# Tuning a minibinder against an ArsR/SmtB family regulator

The binder covers a surface of helices, strands and loops, where hydrophobic side chains lie among polar and charged ones. That surface belongs to a metalloregulator ArsR/SmtB family transcription factor from Alphaproteobacteria.

Target sequence: MKQTVFFQVLSDETRLRAISLMADEGELCVCELVHALGLSQPKISRHMASMREAGVLVQRRHAQWMFYRIDPALPDWQARAIQAAIDGTRDEAIIRRDKACLKAMKNRPERCSAA

Starting 69-residue minibinder: LPGLEELAEELGFFSAEDAEVALYDWYYLHFAEGAEEAVRLTEKDFADPKNMQVFIDYWKRESAKDALQ

Binder helix 2 lies across target V30, C31 and the stretch from Q64 to M66, while helix 4 covers target S40 to R46. All structures and binding outcomes here are predictions, with no affinity measurements behind them. Each step changes binder residues in the parent sequence, meaning the best design so far.

## Step 1: E17->Y + Y58->H + W59->N

Binder E17 hydrogen-bonds to target Q59, Y58 rests on target P42, and W59 covers target P42, S45 and R46. With all three replaced, the design ranks far lower and has no reliable pose. Losing the broad tryptophan ring may contribute, but the changes cannot be separated.

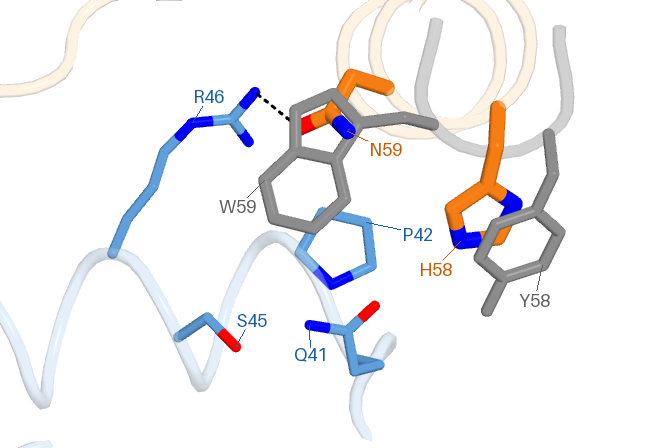
W59->N and Y58->H near target Q41, P42, S45 and R46, with old side chains gray, new ones orange and target residues blue. In every panel, a dashed line is a polar contact in that particular model; the description keeps to bonds found in a majority of the models.

## Step 2: V21->I

In helix 2, V21 touches target M66. Adding one carbon leaves predicted binding essentially unchanged, so valine stays. Isoleucine also reaches target R52, Q59 and Y68, but these extra contacts bring no evident benefit.

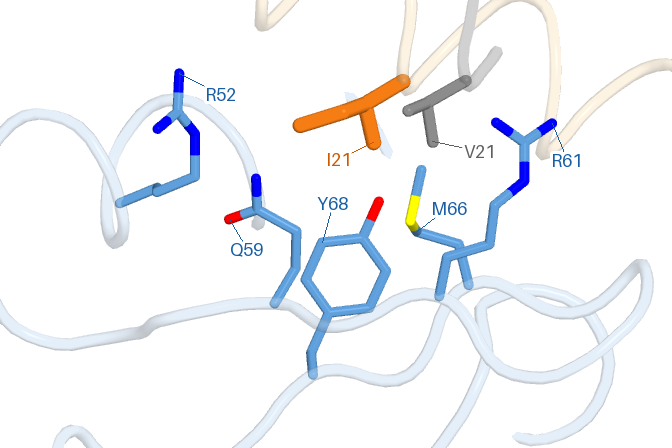
V21->I among target R52, Q59, R61, M66 and Y68.

## Step 3: D25->M + Y28->N + S63->W

D25 sits against target V30, Y28 against target Q64 and W65, and S63 hydrogen-bonds to target R46. The combination is computed to be unfavorable. It cannot be placed with confidence, leaving the responsible change unclear.

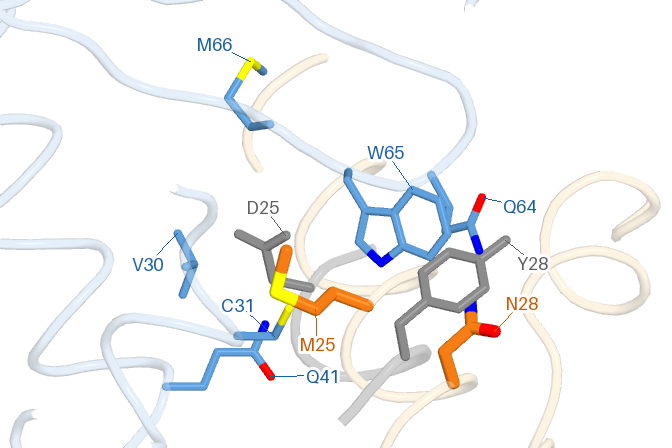
D25->M and Y28->N near target V30, C31, Q64 and W65.

## Step 4: L11->K + Y58->Q + W59->Y

L11, in helix 1, makes a backbone hydrogen bond to target R46, while Y58 and W59 share target P42. Predicted binding is sharply reduced, and no dependable pose emerges. Aromatic rings pack well on proline, so this and step 1 suggest, without proving, that the original pair matters.

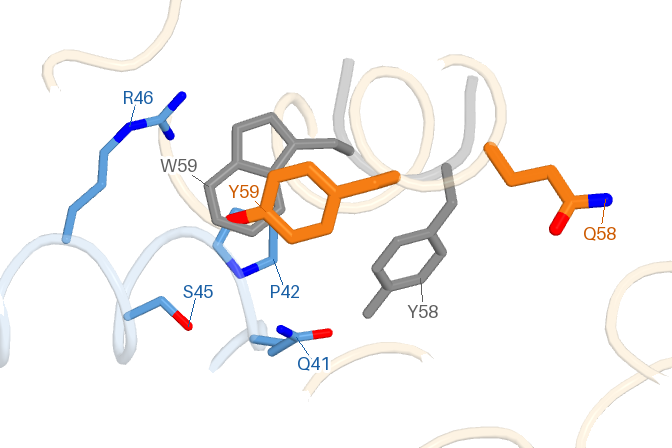
W59->Y and Y58->Q, overlaid on the parent pose, near target P42, S45 and R46.

## Step 5: F14->E

The loop residue F14 leans on target E53. Glutamate here ranks higher and enters the parent sequence. It forms a salt bridge with target R52, which probably outweighs repulsion from E53. Elsewhere, binder D25 and Y28 gain contact with target C31, and Y28 with target M105.

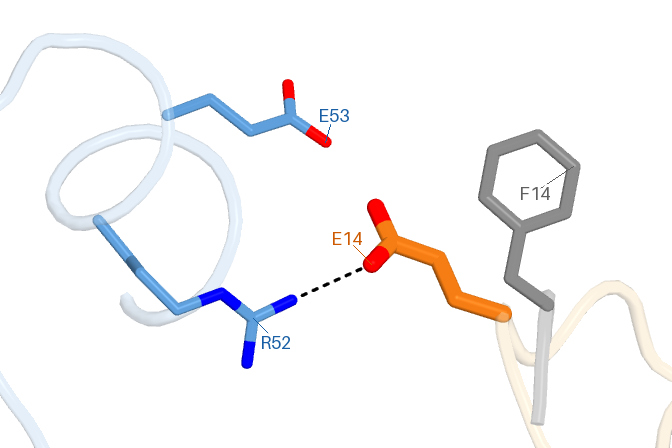
F14->E beside target R52 and E53, with the old binder overlaid on the new pose.

## Step 6: Y28->S

Y28 now lies against target C31, W65, M105 and N107, and hydrogen-bonds to the backbone of K106 and N107. With serine, predicted binding is reduced. The short side chain only grazes target Q64 and W65, the binder shifts, and its E14 salt bridge disappears. Tyrosine seems to anchor the pose.

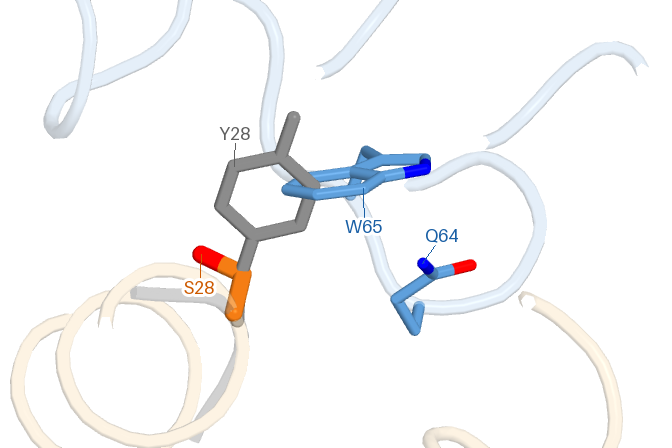
Y28->S near target Q64 and W65, with the old binder overlaid on the new pose.

## Step 7: V21->I + D25->E + F31->I

V21 touches target M66, D25 touches target V30 and C31, and binder F31 makes no consistent contact. The set is computed to be favorable, and all three changes carry forward. I21 now meets target R61, Q64, W65 and M66, E25 adds target W65, and I31 remains uninvolved. Since V21->I alone was neutral, the gain probably needs at least one of its companions.

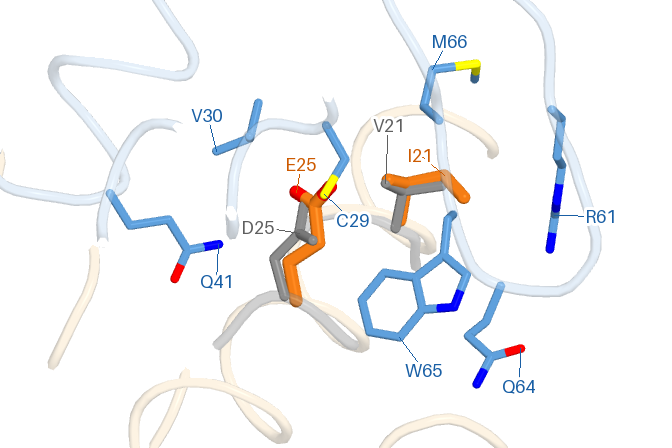
D25->E and V21->I near target V30, R61, Q64, W65 and M66.

## Step 8: E14->D + Y24->T + W26->L

E14 pairs with target R52, Y24 rests on target Q64, and W26 just brushes target Q41. This variant ranks far lower and lacks a trustworthy pose. All three side chains shrink, so lost reach or packing is plausible.

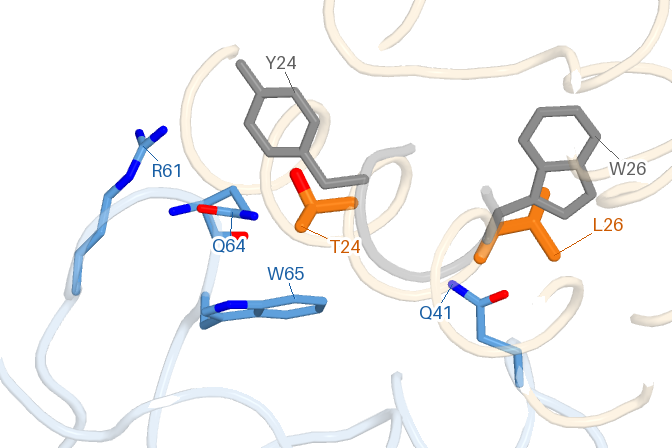
Y24->T and W26->L, overlaid on the parent pose, near target Q41, R61, Q64 and W65.

## Step 9: E25->N

E25 contacts target V30, C31 and W65. Predicted binding is about the same with asparagine, and the parent sequence keeps glutamate. N25 still touches C31 and W65 and hydrogen-bonds to the C31 backbone, suggesting that negative charge is dispensable here.

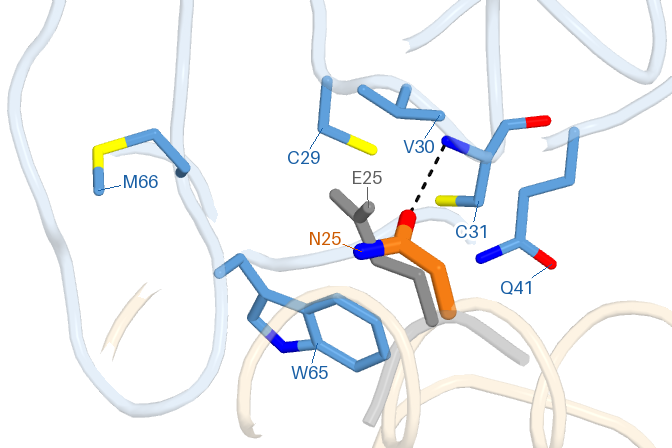
E25->N beside target V30, C31 and W65.

## Step 10: E36->L

E36, in helix 3, has no lasting contact with the target. Leucine is computed to be unfavorable. It reaches target N107 while binder Y28 loses target M105, so the new contact may disturb a more useful one.

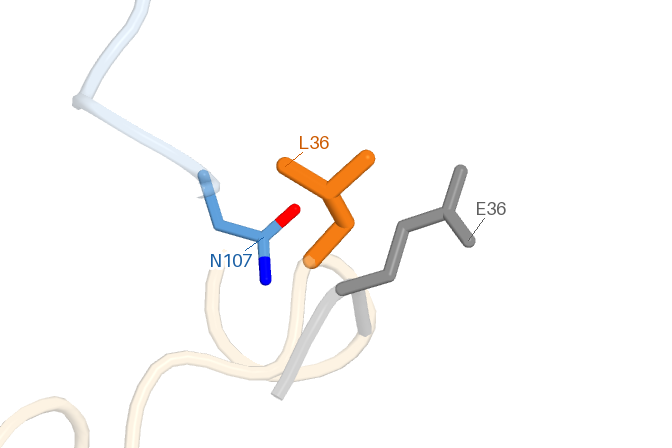
E36->L next to target N107.

## Step 11: E25->D

This change shortens E25, which lies on target V30, C31 and W65, back to the starting residue. The design ranks far lower. D25 keeps V30 and C31 but loses W65. Asparagine is equally short yet tolerated, so length alone is no explanation; the W65 contact that glutamate and asparagine share may be what counts.

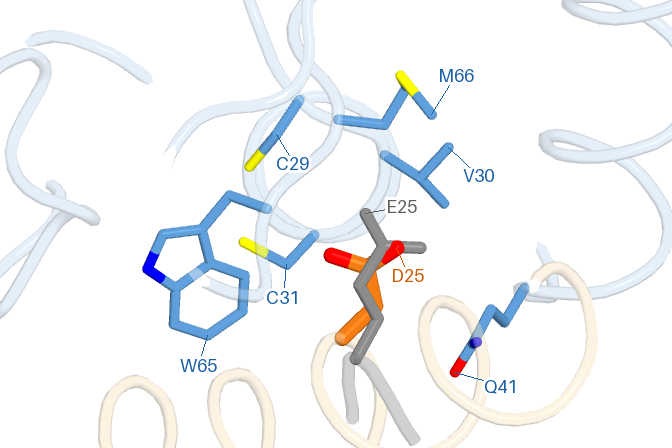
E25->D beside target V30, C31 and W65.

## Step 12: E25->K

Here the charge facing target V30, C31 and W65 is reversed. Predicted binding is greatly reduced, with no convincing pose. A long cationic side chain apparently does not suit this site.

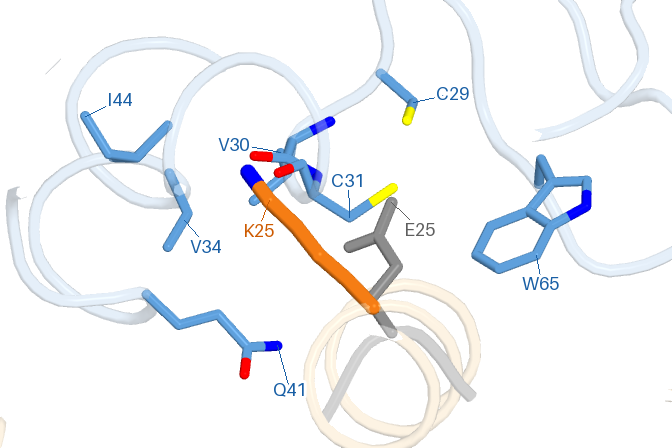
E25->K, overlaid on the parent pose, near target V30, C31, V34 and W65.

## Step 13: E62->R

In helix 4, E62 rests on target S40 and P42. The change is computed to be strongly unfavorable. Arginine keeps both contacts, but binder D66 loses its hydrogen bond to the target K43 backbone, and Y28 and Y58 lose some packing. Positive charge may be unwelcome near target K43 and R46.

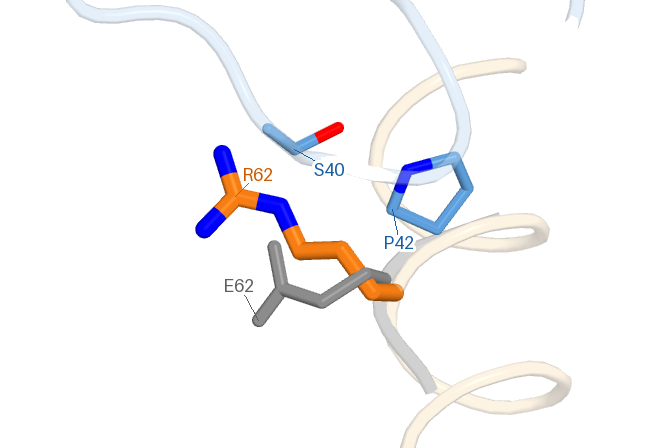
E62->R against target S40 and P42.

## Step 14: L29->Y + A38->K + L41->H

L29 nestles against target C31, V34 and Q41. In helix 3, A38 skims target Q64 and W65, and binder L41 has no stable target contact. The variant ranks lower. Y29 gains a hydrogen bond to target H35, but E25 loses target V30 and Y28 loses target C31. The larger ring may displace its neighbors, though either helix 3 change could contribute.

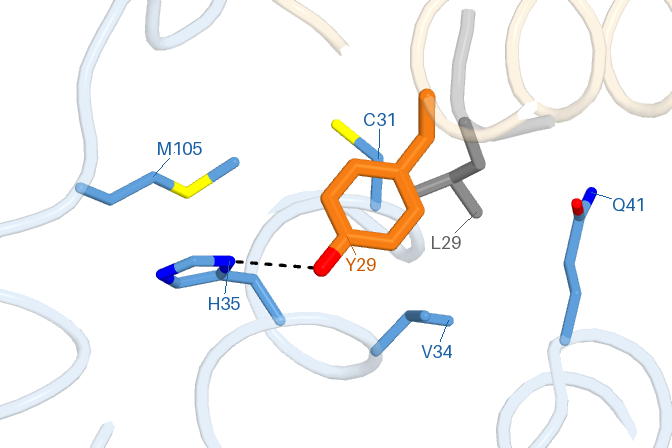
L29->Y among target C31, V34, H35, Q41 and M105.

## Step 15: Y58->Q + E62->Q + D66->I

Y58 touches target Q41 and P42, E62 touches target S40 and P42, and D66 hydrogen-bonds to target S40 and the K43 backbone. Predicted binding is much reduced, and the pose is uncertain. Removing a ring and two acids opposite a basic stretch could explain it.

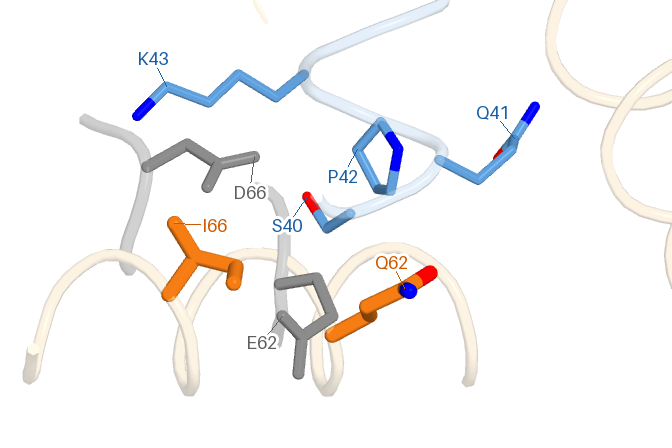
E62->Q and D66->I near target S40, Q41, P42 and K43.

## Step 16: Y28->R

Y28 contacts target C31, W65 and M105 and hydrogen-bonds to the N107 backbone. Arginine ranks far lower. Of those partners it retains only W65, so a long flexible chain seems, like serine, unable to replace the ring.

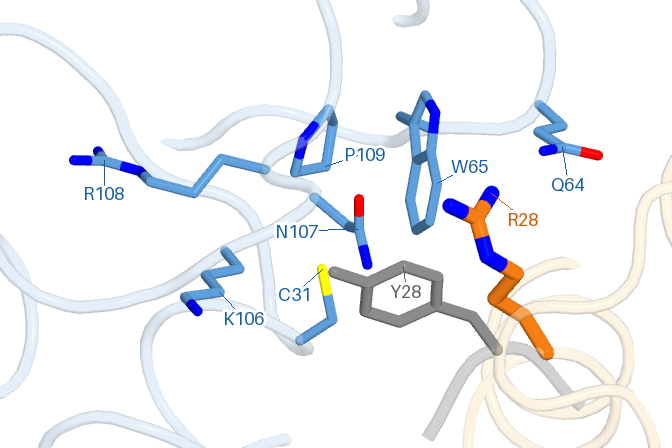
Y28->R near target C31, W65 and K106 to P109.

## Step 17: E14->Q

E14 forms its salt bridge with target R52 close to the acidic target E53. With glutamine, predicted binding is improved, and the change is kept. Q14 hydrogen-bonds to R52, probably preserving a useful contact while relieving the repulsion.

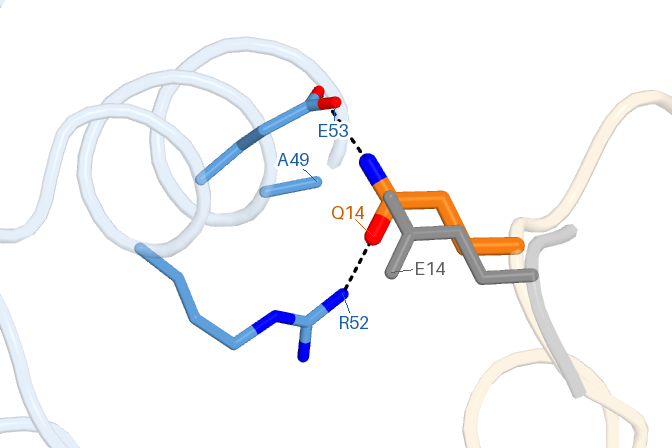
E14->Q beside target A49, R52 and E53.

## Step 18: Q14->D + E25->D + W26->Y

Q14 bonds to target R52, E25 lies on target V30, C31 and W65, and W26 grazes target Q41. Together the changes are computed to be very unfavorable. D14 brings negative charge near target E53 without engaging R52, D25 keeps only C31, and Y26 remains marginal. Step 11 makes D25 a likely contributor.

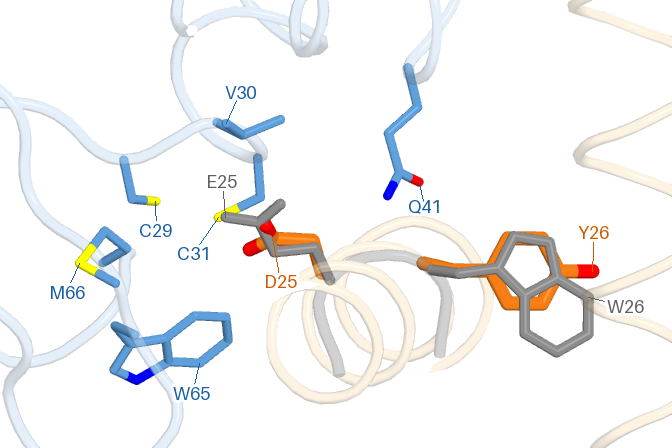
E25->D and W26->Y near target V30, C31, Q41 and W65.

## The design with F14->Q + V21->I + D25->E + F31->I

The best design comes from step 17. It ranks far higher than the start, and its interface is predicted with confidence.

Final sequence: LPGLEELAEELGFQSAEDAEIALYEWYYLHIAEGAEEAVRLTEKDFADPKNMQVFIDYWKRESAKDALQ

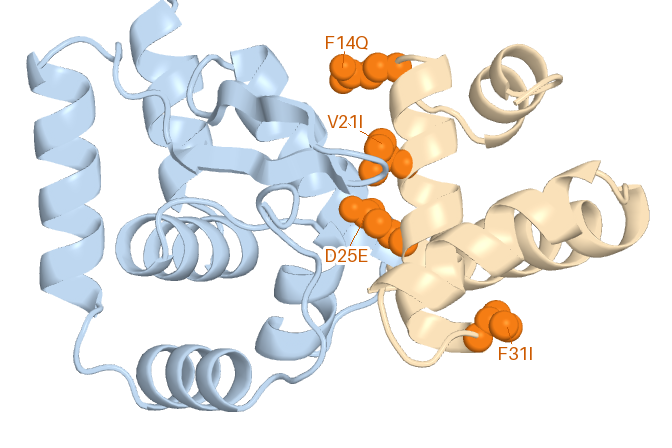
The final complex, with the target pale blue, the binder pale orange and side chains that differ from the start as orange spheres.

In binder helix 2, the predictions favor a tyrosine at 28 bridging target C31, W65 and the loop around N107, with glutamate or asparagine at 25 touching W65. I21 and L29 supply the surrounding hydrophobic packing. At binder position 14, they favor a neutral polar group that bonds to target R52 without repelling E53. In helix 4, they favor keeping E62 and, on evidence from combined changes only, the aromatic Y58 and W59 over target P42 and the hydrogen-bonding D66.

They disfavor aspartate or lysine at 25, serine or arginine at 28, arginine at 62, and peripheral contacts, such as that of leucine at 36, that come at the expense of the packing around Y28.